# Two Helices on an Open Sheet: Designing a Minibinder for CyaY

An exposed tryptophan is the most distinctive feature of this site. It sits on a strand of the target's β-sheet, with a phenylalanine and a histidine nearby, and offers a broad aromatic surface to any binder that can cover it. The target is CyaY from *Pseudomonas panipatensis*, a bacterial relative of frataxin linked to iron-sulfur cluster assembly. The structures and binding outcomes described here all come from computer prediction; none was measured in a laboratory.

Target sequence: MSTMSEARFHDLVDDLQRTVEDTFDDSDLDLDLENSGGVLTVRFANGSQLILSRQPALRQLWVAARSGGFHFDYDESGSLWVNDTTGEPLGALLSRATLEQAGEDVEFAGL

The starting binder is a 70-residue minibinder that meets the sheet with its first and third helices.

Starting binder sequence: SVSRKPAIAVMMVVFEAVKRERPKTAAEVRRLYEEAVRRYGGGLLPEQRRFLDSLFEIFLEGFKERLRAQ

Here is the predicted structure of the unmutated complex.
């Protein structure tokens, strides 16, 4: 059972979304970013999307990518968001998705 | 200004159904989508449903491409 407060959860998601936005803004990729209602939507040049949403009741980050959907828990000991089934770090998923959907190898530092 | 969260929640159900059922064709994937919408999509506003449909079509195109690569 999570001991994380809802406020802390939202702060952590806001921080990761800001990192993702900054990373894409610093890239040369042709894409659009929209952050509304706590949901970050990335639209790539080919029309595909990468969506980072949140489920506060579960303290989870939810990611929808062209390849599928993924649920992440925050691992306090490693200070990382990790896939709740596989343990894959969020940054690794985002890099795989960006390579598939935009053709570029982008690293998401700290994720 | 309409929240996208409910549409995303329905699409996450679709992703889980595809992982579980391991469909082999685009038609099978669409059937799973239609069932998820029937079961969970009744409360979606029209704008939310349009967004959900757009997410699904992008996923379906990716699925078709992965089938062709096999």
């Amino acid at each position: 059972m999570s001991t994380m407060s809802e406020a802390r959860f939202h702060d952590l998601v806001d921080d990761l979304q800001r990192t993702v936005e900054d990373t894409f803004d610093d890239s040369d990729l042709d894409l659009d970013l929209e952050n509304s209602g706590g949901v970050l939507t990335v639209r790539f040049a080919n029309g595909s999307q990468l969506i980072l949403s949140r489920q506060p009741a579960l303290r989870q980050l939810w990611v929808a990518a062209r390849s599928g959907g993924f649920h992440f828990d925050y691992d306090e000991s490693g200070s990382l968001w990790v896939n709740d089934t596989t343990g894959e770090p969020l940054g690794a998923l985002l890099s795989r998705a960006t390579l598939e959907q935009a053709g570029e190898d982008v690293e998401f530092a700290g994720l | 200004s309409v929240s996208r969260k409910p549409a995303i929640a329905v699409m996450m159900v679709v992703f889980e159904a595809v992982k579980r059922e391991r469909p082999k064709t685009a038609a099978e994937v669409r059937r799973l989508y239609e069932e998820a919408v029937r079961r969970y999509g009744g409360g979606l506003l029209p704008e939310q449903r349009r967004f959900l449909d757009s997410l699904f079509e992008i996923f379906l195109e990716g699925f078709k491409e992965r089938l062709r690569a096999q």

The tryptophan is the target's W62, and its neighbors F70 and H71 are on the sheet too. Close by, A64, G68 and G69 form a stretch with very small side chains. V39, I51 and S53 make a mostly greasy patch, while the target's E34, R66 and E100 supply charge. Each step below makes one substitution in the parent, meaning the best design so far.

## Step 1: R22G

The first substitution, R22G, replaces a loop arginine of the binder with glycine, and it is predicted to diminish binding strongly. The parent stays as it was. Neither R22 nor G22 has a steady contact with the target, so the interface does not explain the loss. One possible reason is that glycine, the most flexible residue, loosens the loop and disturbs how the binder holds its shape.

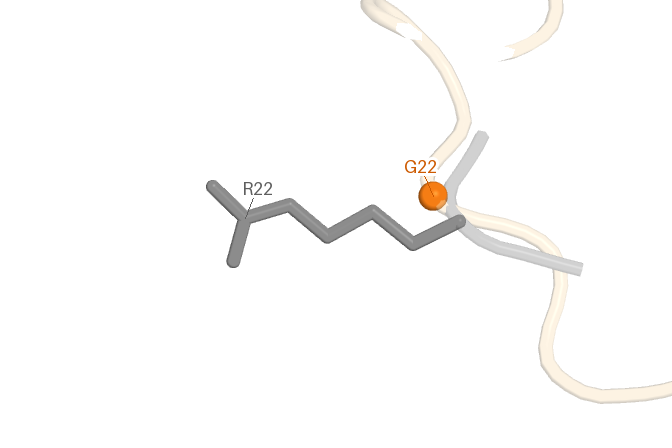
R22G in close-up, with the old side chain in gray and the new residue in orange; no target residue (blue elsewhere) is close enough to be drawn. The close-ups each come from a single predicted structure, whose polar contacts are dashed; the discussion ignores those that don't recur across predictions.

## Step 2: R66L

R66L, near the end of the binder's helix 3, is also predicted to diminish binding by a large margin, so the parent is unchanged. The binder's R66 only grazes the target's R66, S67 and E100. With leucine there, the model no longer settles on a reliable placement for the binder. The lost positive charge may matter, since leucine cannot offer the target's acidic E100 any charge attraction, though such light contacts make this a tentative reading.

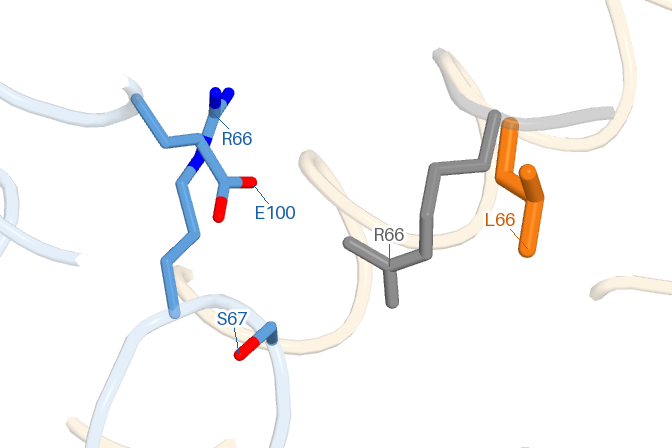
The binder substitution R66L, laid onto the earlier design's pose, near the target's R66, S67 and E100.

## Step 3: E61D

Shortening an acid on helix 3, E61D is predicted to boost binding, and the design carrying it becomes the new parent. The contacts say little about why: both E61 and D61 touch the target's R66 only lightly. Aspartate keeps the negative charge on a side chain one carbon shorter, which may suit the space beside this arginine better, but the listed contacts do not settle the matter.

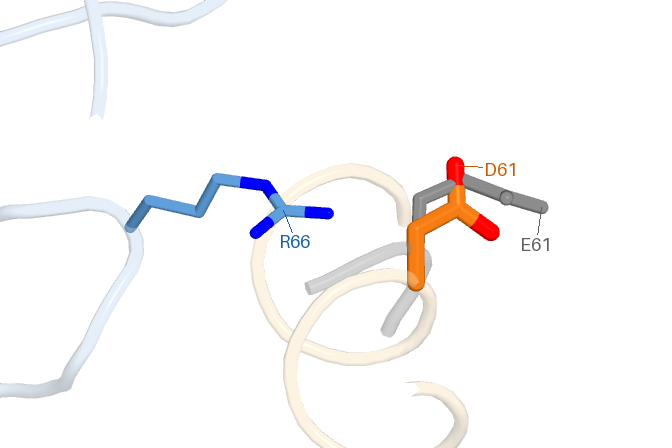
E61D on the binder, beside the target's R66.

## Step 4: F15W

On helix 1, F15W is predicted to diminish binding severely, and the parent is kept. F15 rests against the target's A64, G68 and G69, where the side chains are tiny. With W15, the prediction gives no dependable pose. Tryptophan is aromatic like phenylalanine but bulkier, so the likely problem is size.

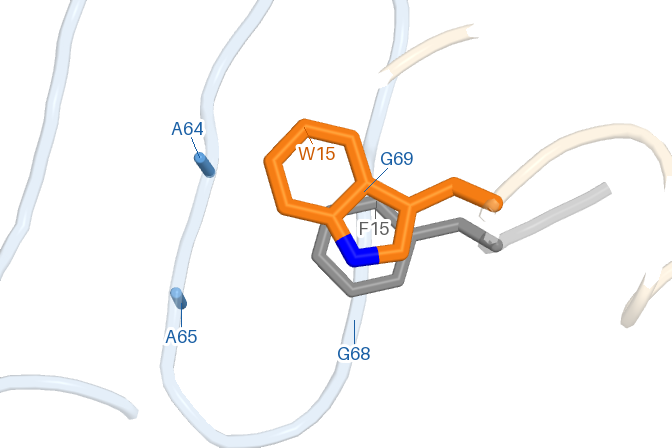
F15W on the binder, facing the target's A64, A65, G68 and G69.

## Step 5: K5Y

K5Y, near the start of helix 1, brings another large predicted drop in binding, and the parent does not change. K5 lies against the target's V39, whereas the tyrosine version has no trustworthy pose to compare with it. The contacts leave this loss unexplained: tyrosine gives up lysine's charge, yet its ring could in principle also cover a valine.

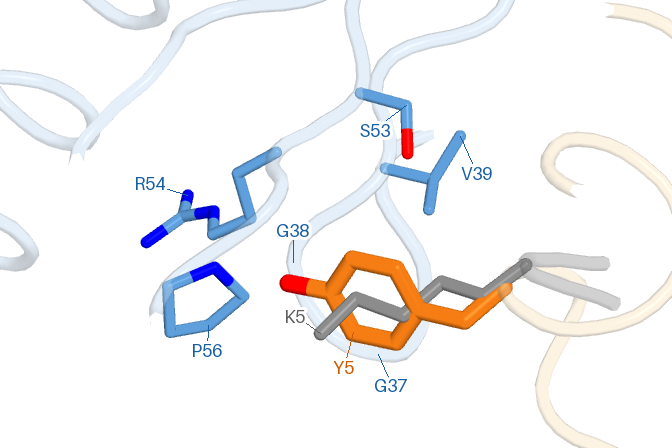
K5Y on the binder, near the target's G37, G38, V39, S53, R54 and P56.

## Step 6: K5R

The same position now receives arginine. K5R is predicted to leave binding about where it was, so the parent remains. In place of lysine's contact with V39, R5 forms a hydrogen bond to the backbone of the target's G37 and lies against the target's R54. Elsewhere, the binder's S1 gains a hydrogen bond to S36. The added hydrogen bonds may be offset by the closeness of two positive charges, R5 and the target's R54.

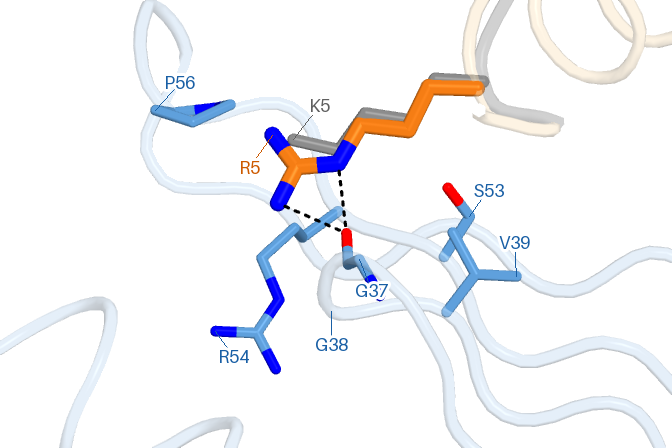
K5R on the binder, near the target's G37, G38, V39, S53, R54 and P56.

## Step 7: I58K

I58K, on helix 3, is predicted to diminish binding greatly, leaving the parent in place. I58 touches the target's S48 and R66, and with K58 the model loses confidence in where the binder sits. Charge offers a simple explanation: lysine probably brings a positive group close to the target's R66, which is positive as well.

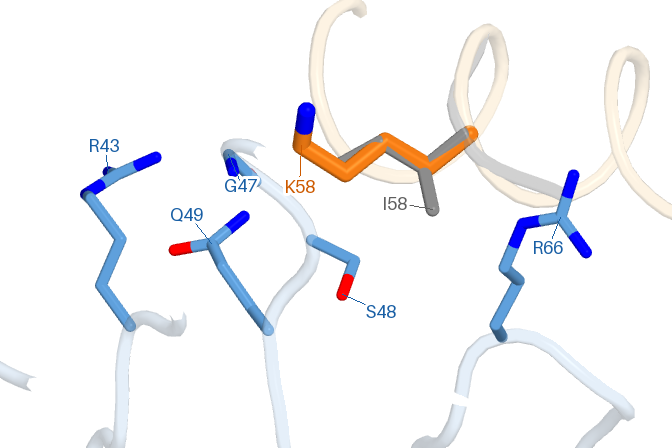
The binder substitution I58K, laid onto the earlier design's pose, near the target's R43, G47, S48, Q49 and R66.

## Step 8: F15Q

Glutamine fares no better than tryptophan at position 15: F15Q is predicted to diminish binding strongly, and the parent stands. The contacts that F15 makes with A64, G68 and G69 have no reliable counterpart in the Q15 prediction. Glutamine is polar and has no ring, so it probably makes a poor substitute for a greasy aromatic side chain here.

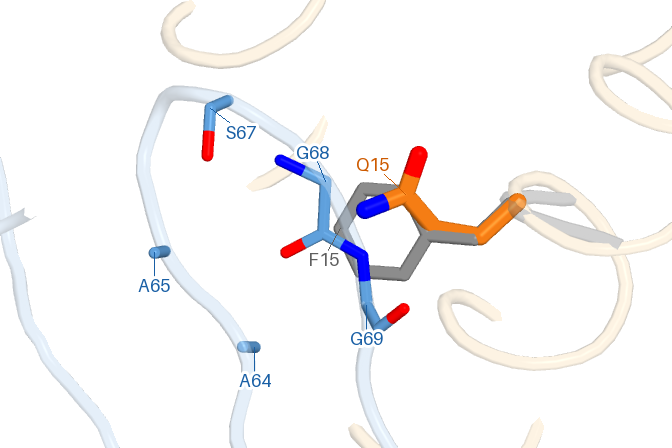
The binder substitution F15Q, laid onto the earlier design's pose, near the target's A64, A65, S67, G68 and G69.

## Step 9: M12F

M12F, on helix 1, is predicted to boost binding, and its design becomes the new parent, now carrying both E61D and M12F. M12 lies against the target's W62, G69, F70 and H71. F12 keeps W62, G69 and H71, gives up F70, and adds V63 and A64. There are changes elsewhere too: K5 gains a hydrogen bond to the backbone of G37, E16 loses its contact with H71, and E65 comes near the target's E100, which has the same charge. The likeliest benefit is aromatic, with a flat ring suited to a surface that includes W62 and H71.

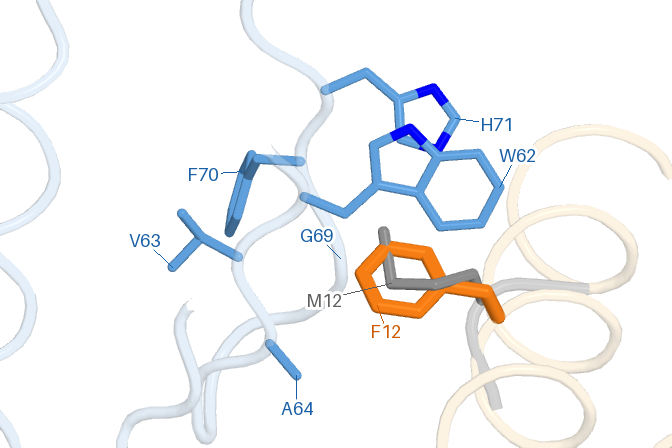
M12F on the binder, against the target's W62, V63, A64, G69, F70 and H71.

## Step 10: K5Y

K5Y returns, this time in a parent that has F12, and binding is predicted to stay about the same. The parent is not replaced. Y5 loses lysine's hydrogen bond to the backbone of G37, but keeps its contact with V39 and adds one with the target's R54. The new contact may make up for the lost hydrogen bond. Since M12F is the only difference between this parent and the one in step 5, tolerance of tyrosine appears to depend on the surrounding design.

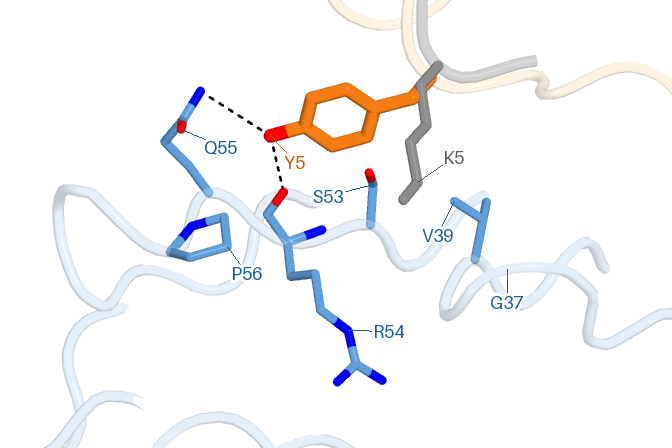
K5Y on the F12-bearing binder, near the target's G37, V39, S53, R54, Q55 and P56.

## Step 11: F59Y

F59Y adds a hydroxyl group to a helix 3 ring, with no clear change in predicted binding, so the parent carries on. Both F59 and Y59 rest against the target's S67 and G68. The binder's L55 also picks up a contact with Q49. The hydroxyl forms no listed hydrogen bond with the target, which fits a neutral result.

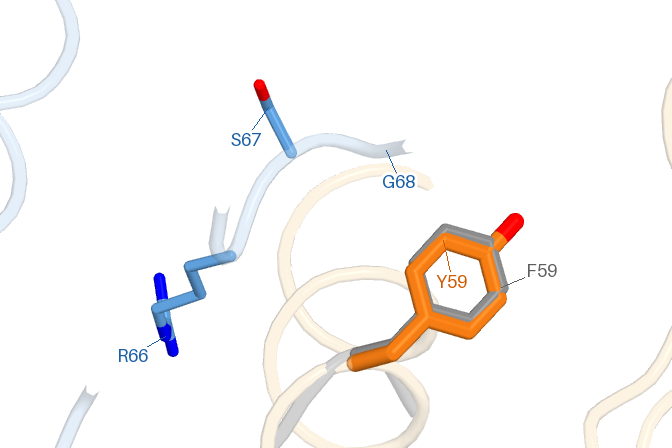
F59Y on the binder, beside the target's R66, S67 and G68.

## Step 12: K5L

With K5L, predicted binding is again roughly level, and the parent is retained. L5 still covers the target's V39 but cannot make lysine's hydrogen bond to the backbone of G37. Leucine's greasy character suits valine, which may compensate for the missing bond.

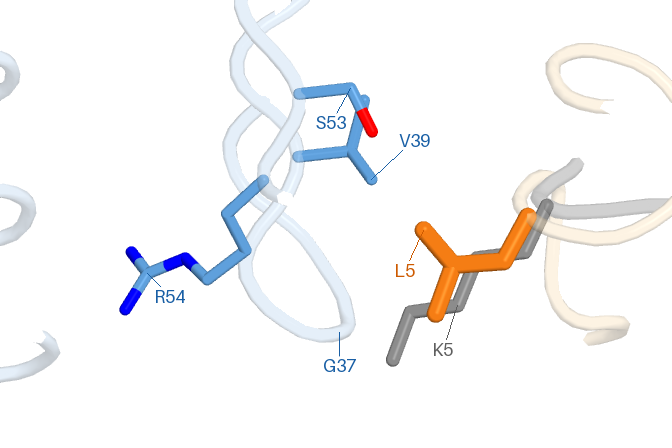
K5L on the binder, near the target's G37, V39, S53 and R54.

## Step 13: I58D

Where lysine was tried earlier, I58D places an acid, and this substitution is predicted to boost binding. Its design becomes the new parent, carrying E61D, M12F and I58D. D58 keeps the contact with the target's S48, loses the one with R66, and gains a hydrogen bond to the backbone of Q49. That bond is a plausible source of the improvement, and a negative charge should also be more welcome than a positive one in the neighborhood of R66.

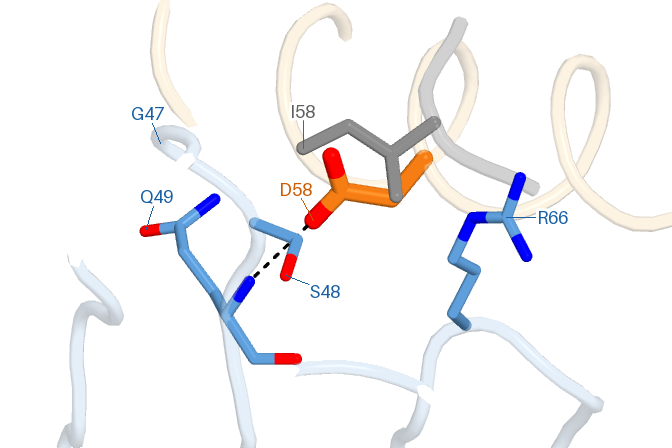
I58D on the binder, near the target's G47, S48, Q49 and R66.

## Step 14: F15L

F15L is predicted to diminish binding by a wide margin, and the parent holds. L15 still meets the target's G68 and G69 but no longer reaches A64. Around it, E16 gains a hydrogen bond to H71, and the salt bridge to the target's R66 passes from D61 to D58. Leucine is greasy but smaller than phenylalanine and has no ring, so it probably covers this surface less well.

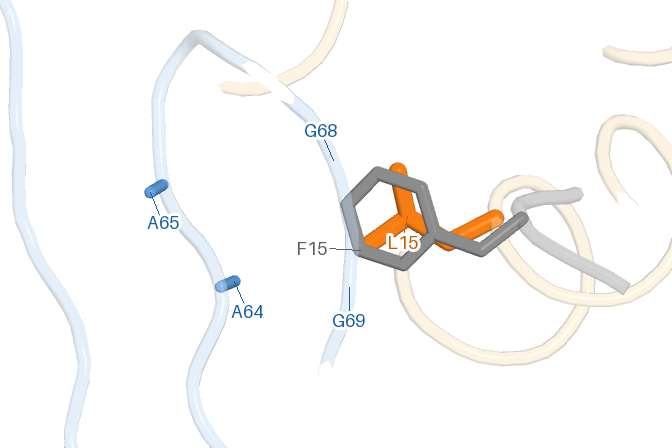
F15L on the binder, facing the target's A64, A65, G68 and G69.

## Step 15: E16D

Next door on helix 1, E16D is predicted to make little difference to binding, and the parent is unchanged. Glutamate and aspartate each make only slight contact with the target's H71. The charge is the same and the contact is marginal, so a neutral result is unsurprising.

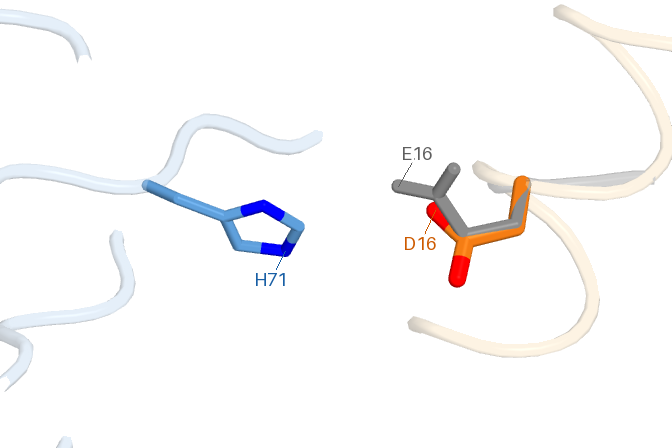
E16D on the binder, beside the target's H71.

## Step 16: K5F

K5F likewise leaves predicted binding about the same, so the parent continues. F5 gives up the hydrogen bond to the backbone of G37 but lies against G37, V39 and R54 of the target. As with the other uncharged side chains tried in this F12 background, wider or retained contact may balance the lost bond.

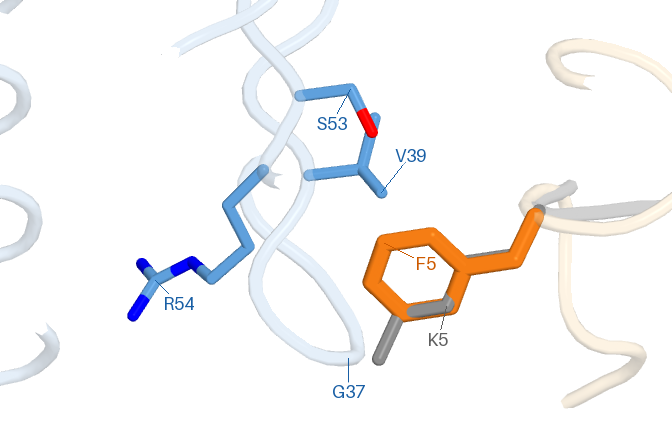
K5F on the binder, near the target's G37, V39, S53 and R54.

## Step 17: L55R

L55R, on helix 3, is predicted to diminish binding heavily, and the parent is kept. L55 covers the target's Q49 and I51. R55 keeps I51, loses Q49, and reaches A64 and A65, with a hydrogen bond to the backbone of A65. Meanwhile, D58 takes over the salt bridge to the target's R66 from D61. More contacts do not mean a better prediction here, perhaps because a charged side chain is costly to place against greasy I51.

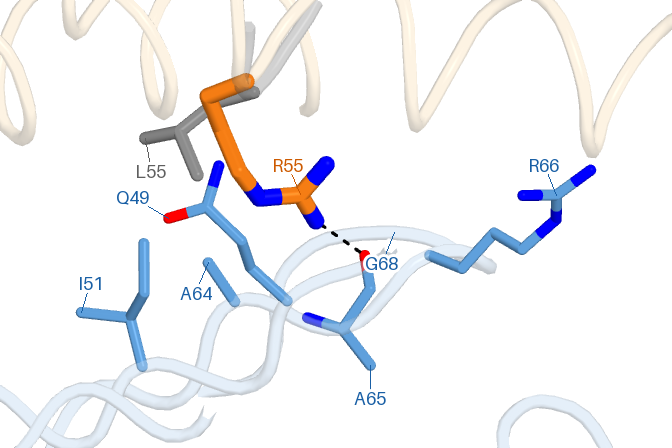
L55R on the binder, near the target's Q49, I51, A64, A65, R66 and G68.

## The best design

The best design overall is the parent from step 13, which combines E61D, M12F and I58D. It is predicted to bind far better than the starting binder, and its modelled interface is confident.

Final binder sequence: SVSRKPAIAVMFVVFEAVKRERPKTAAEVRRLYEEAVRRYGGGLLPEQRRFLDSLFEDFLDGFKERLRAQ

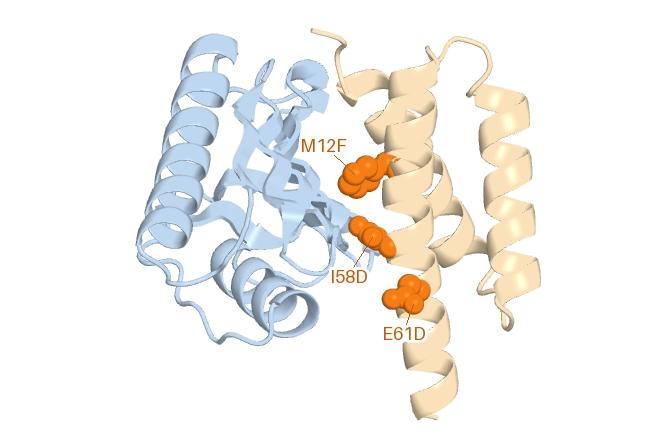
The whole final complex, with the target in pale blue, the binder in pale orange, and the side chains that differ from the start shown as orange spheres.

## What this target wants from a binder

The predictions favor a greasy, aromatic center on helix 1. Position 12 faces W62 and H71, where phenylalanine is preferred to methionine. Position 15 faces A64, G68 and G69, and phenylalanine is the best side chain tried: tryptophan, glutamine and leucine all cost heavily, which points to a need for both the right size and a greasy ring.

On helix 3, the predictions favor acids near the target's R66. Aspartate does better than glutamate at position 61, where the final model shows a salt bridge to R66, though the reason for the gain remains uncertain. At position 58, aspartate improves on isoleucine and lysine is best avoided. Position 55 favors leucine over arginine beside I51, while position 59 accepts either phenylalanine or tyrosine against S67 and G68.

Position 5 is more forgiving. Beside V39, lysine, leucine, tyrosine and phenylalanine are predicted to perform alike once F12 is present, but tyrosine fails without it, and arginine was tried only before F12 arrived. Position 16 tolerates either acid. The remaining charged anchors, R4 with the target's E34 and T41, K19 with the backbone of G69, and E65 with the target's R66, are present in the final model but were never varied, so their importance is untested.

Two cautions remain. The binder's own R66 appears worth keeping, although leucine is the only alternative tried. R22 also seems worth keeping despite having no steady contact with the target, a reminder that a residue can matter to the prediction without touching its partner.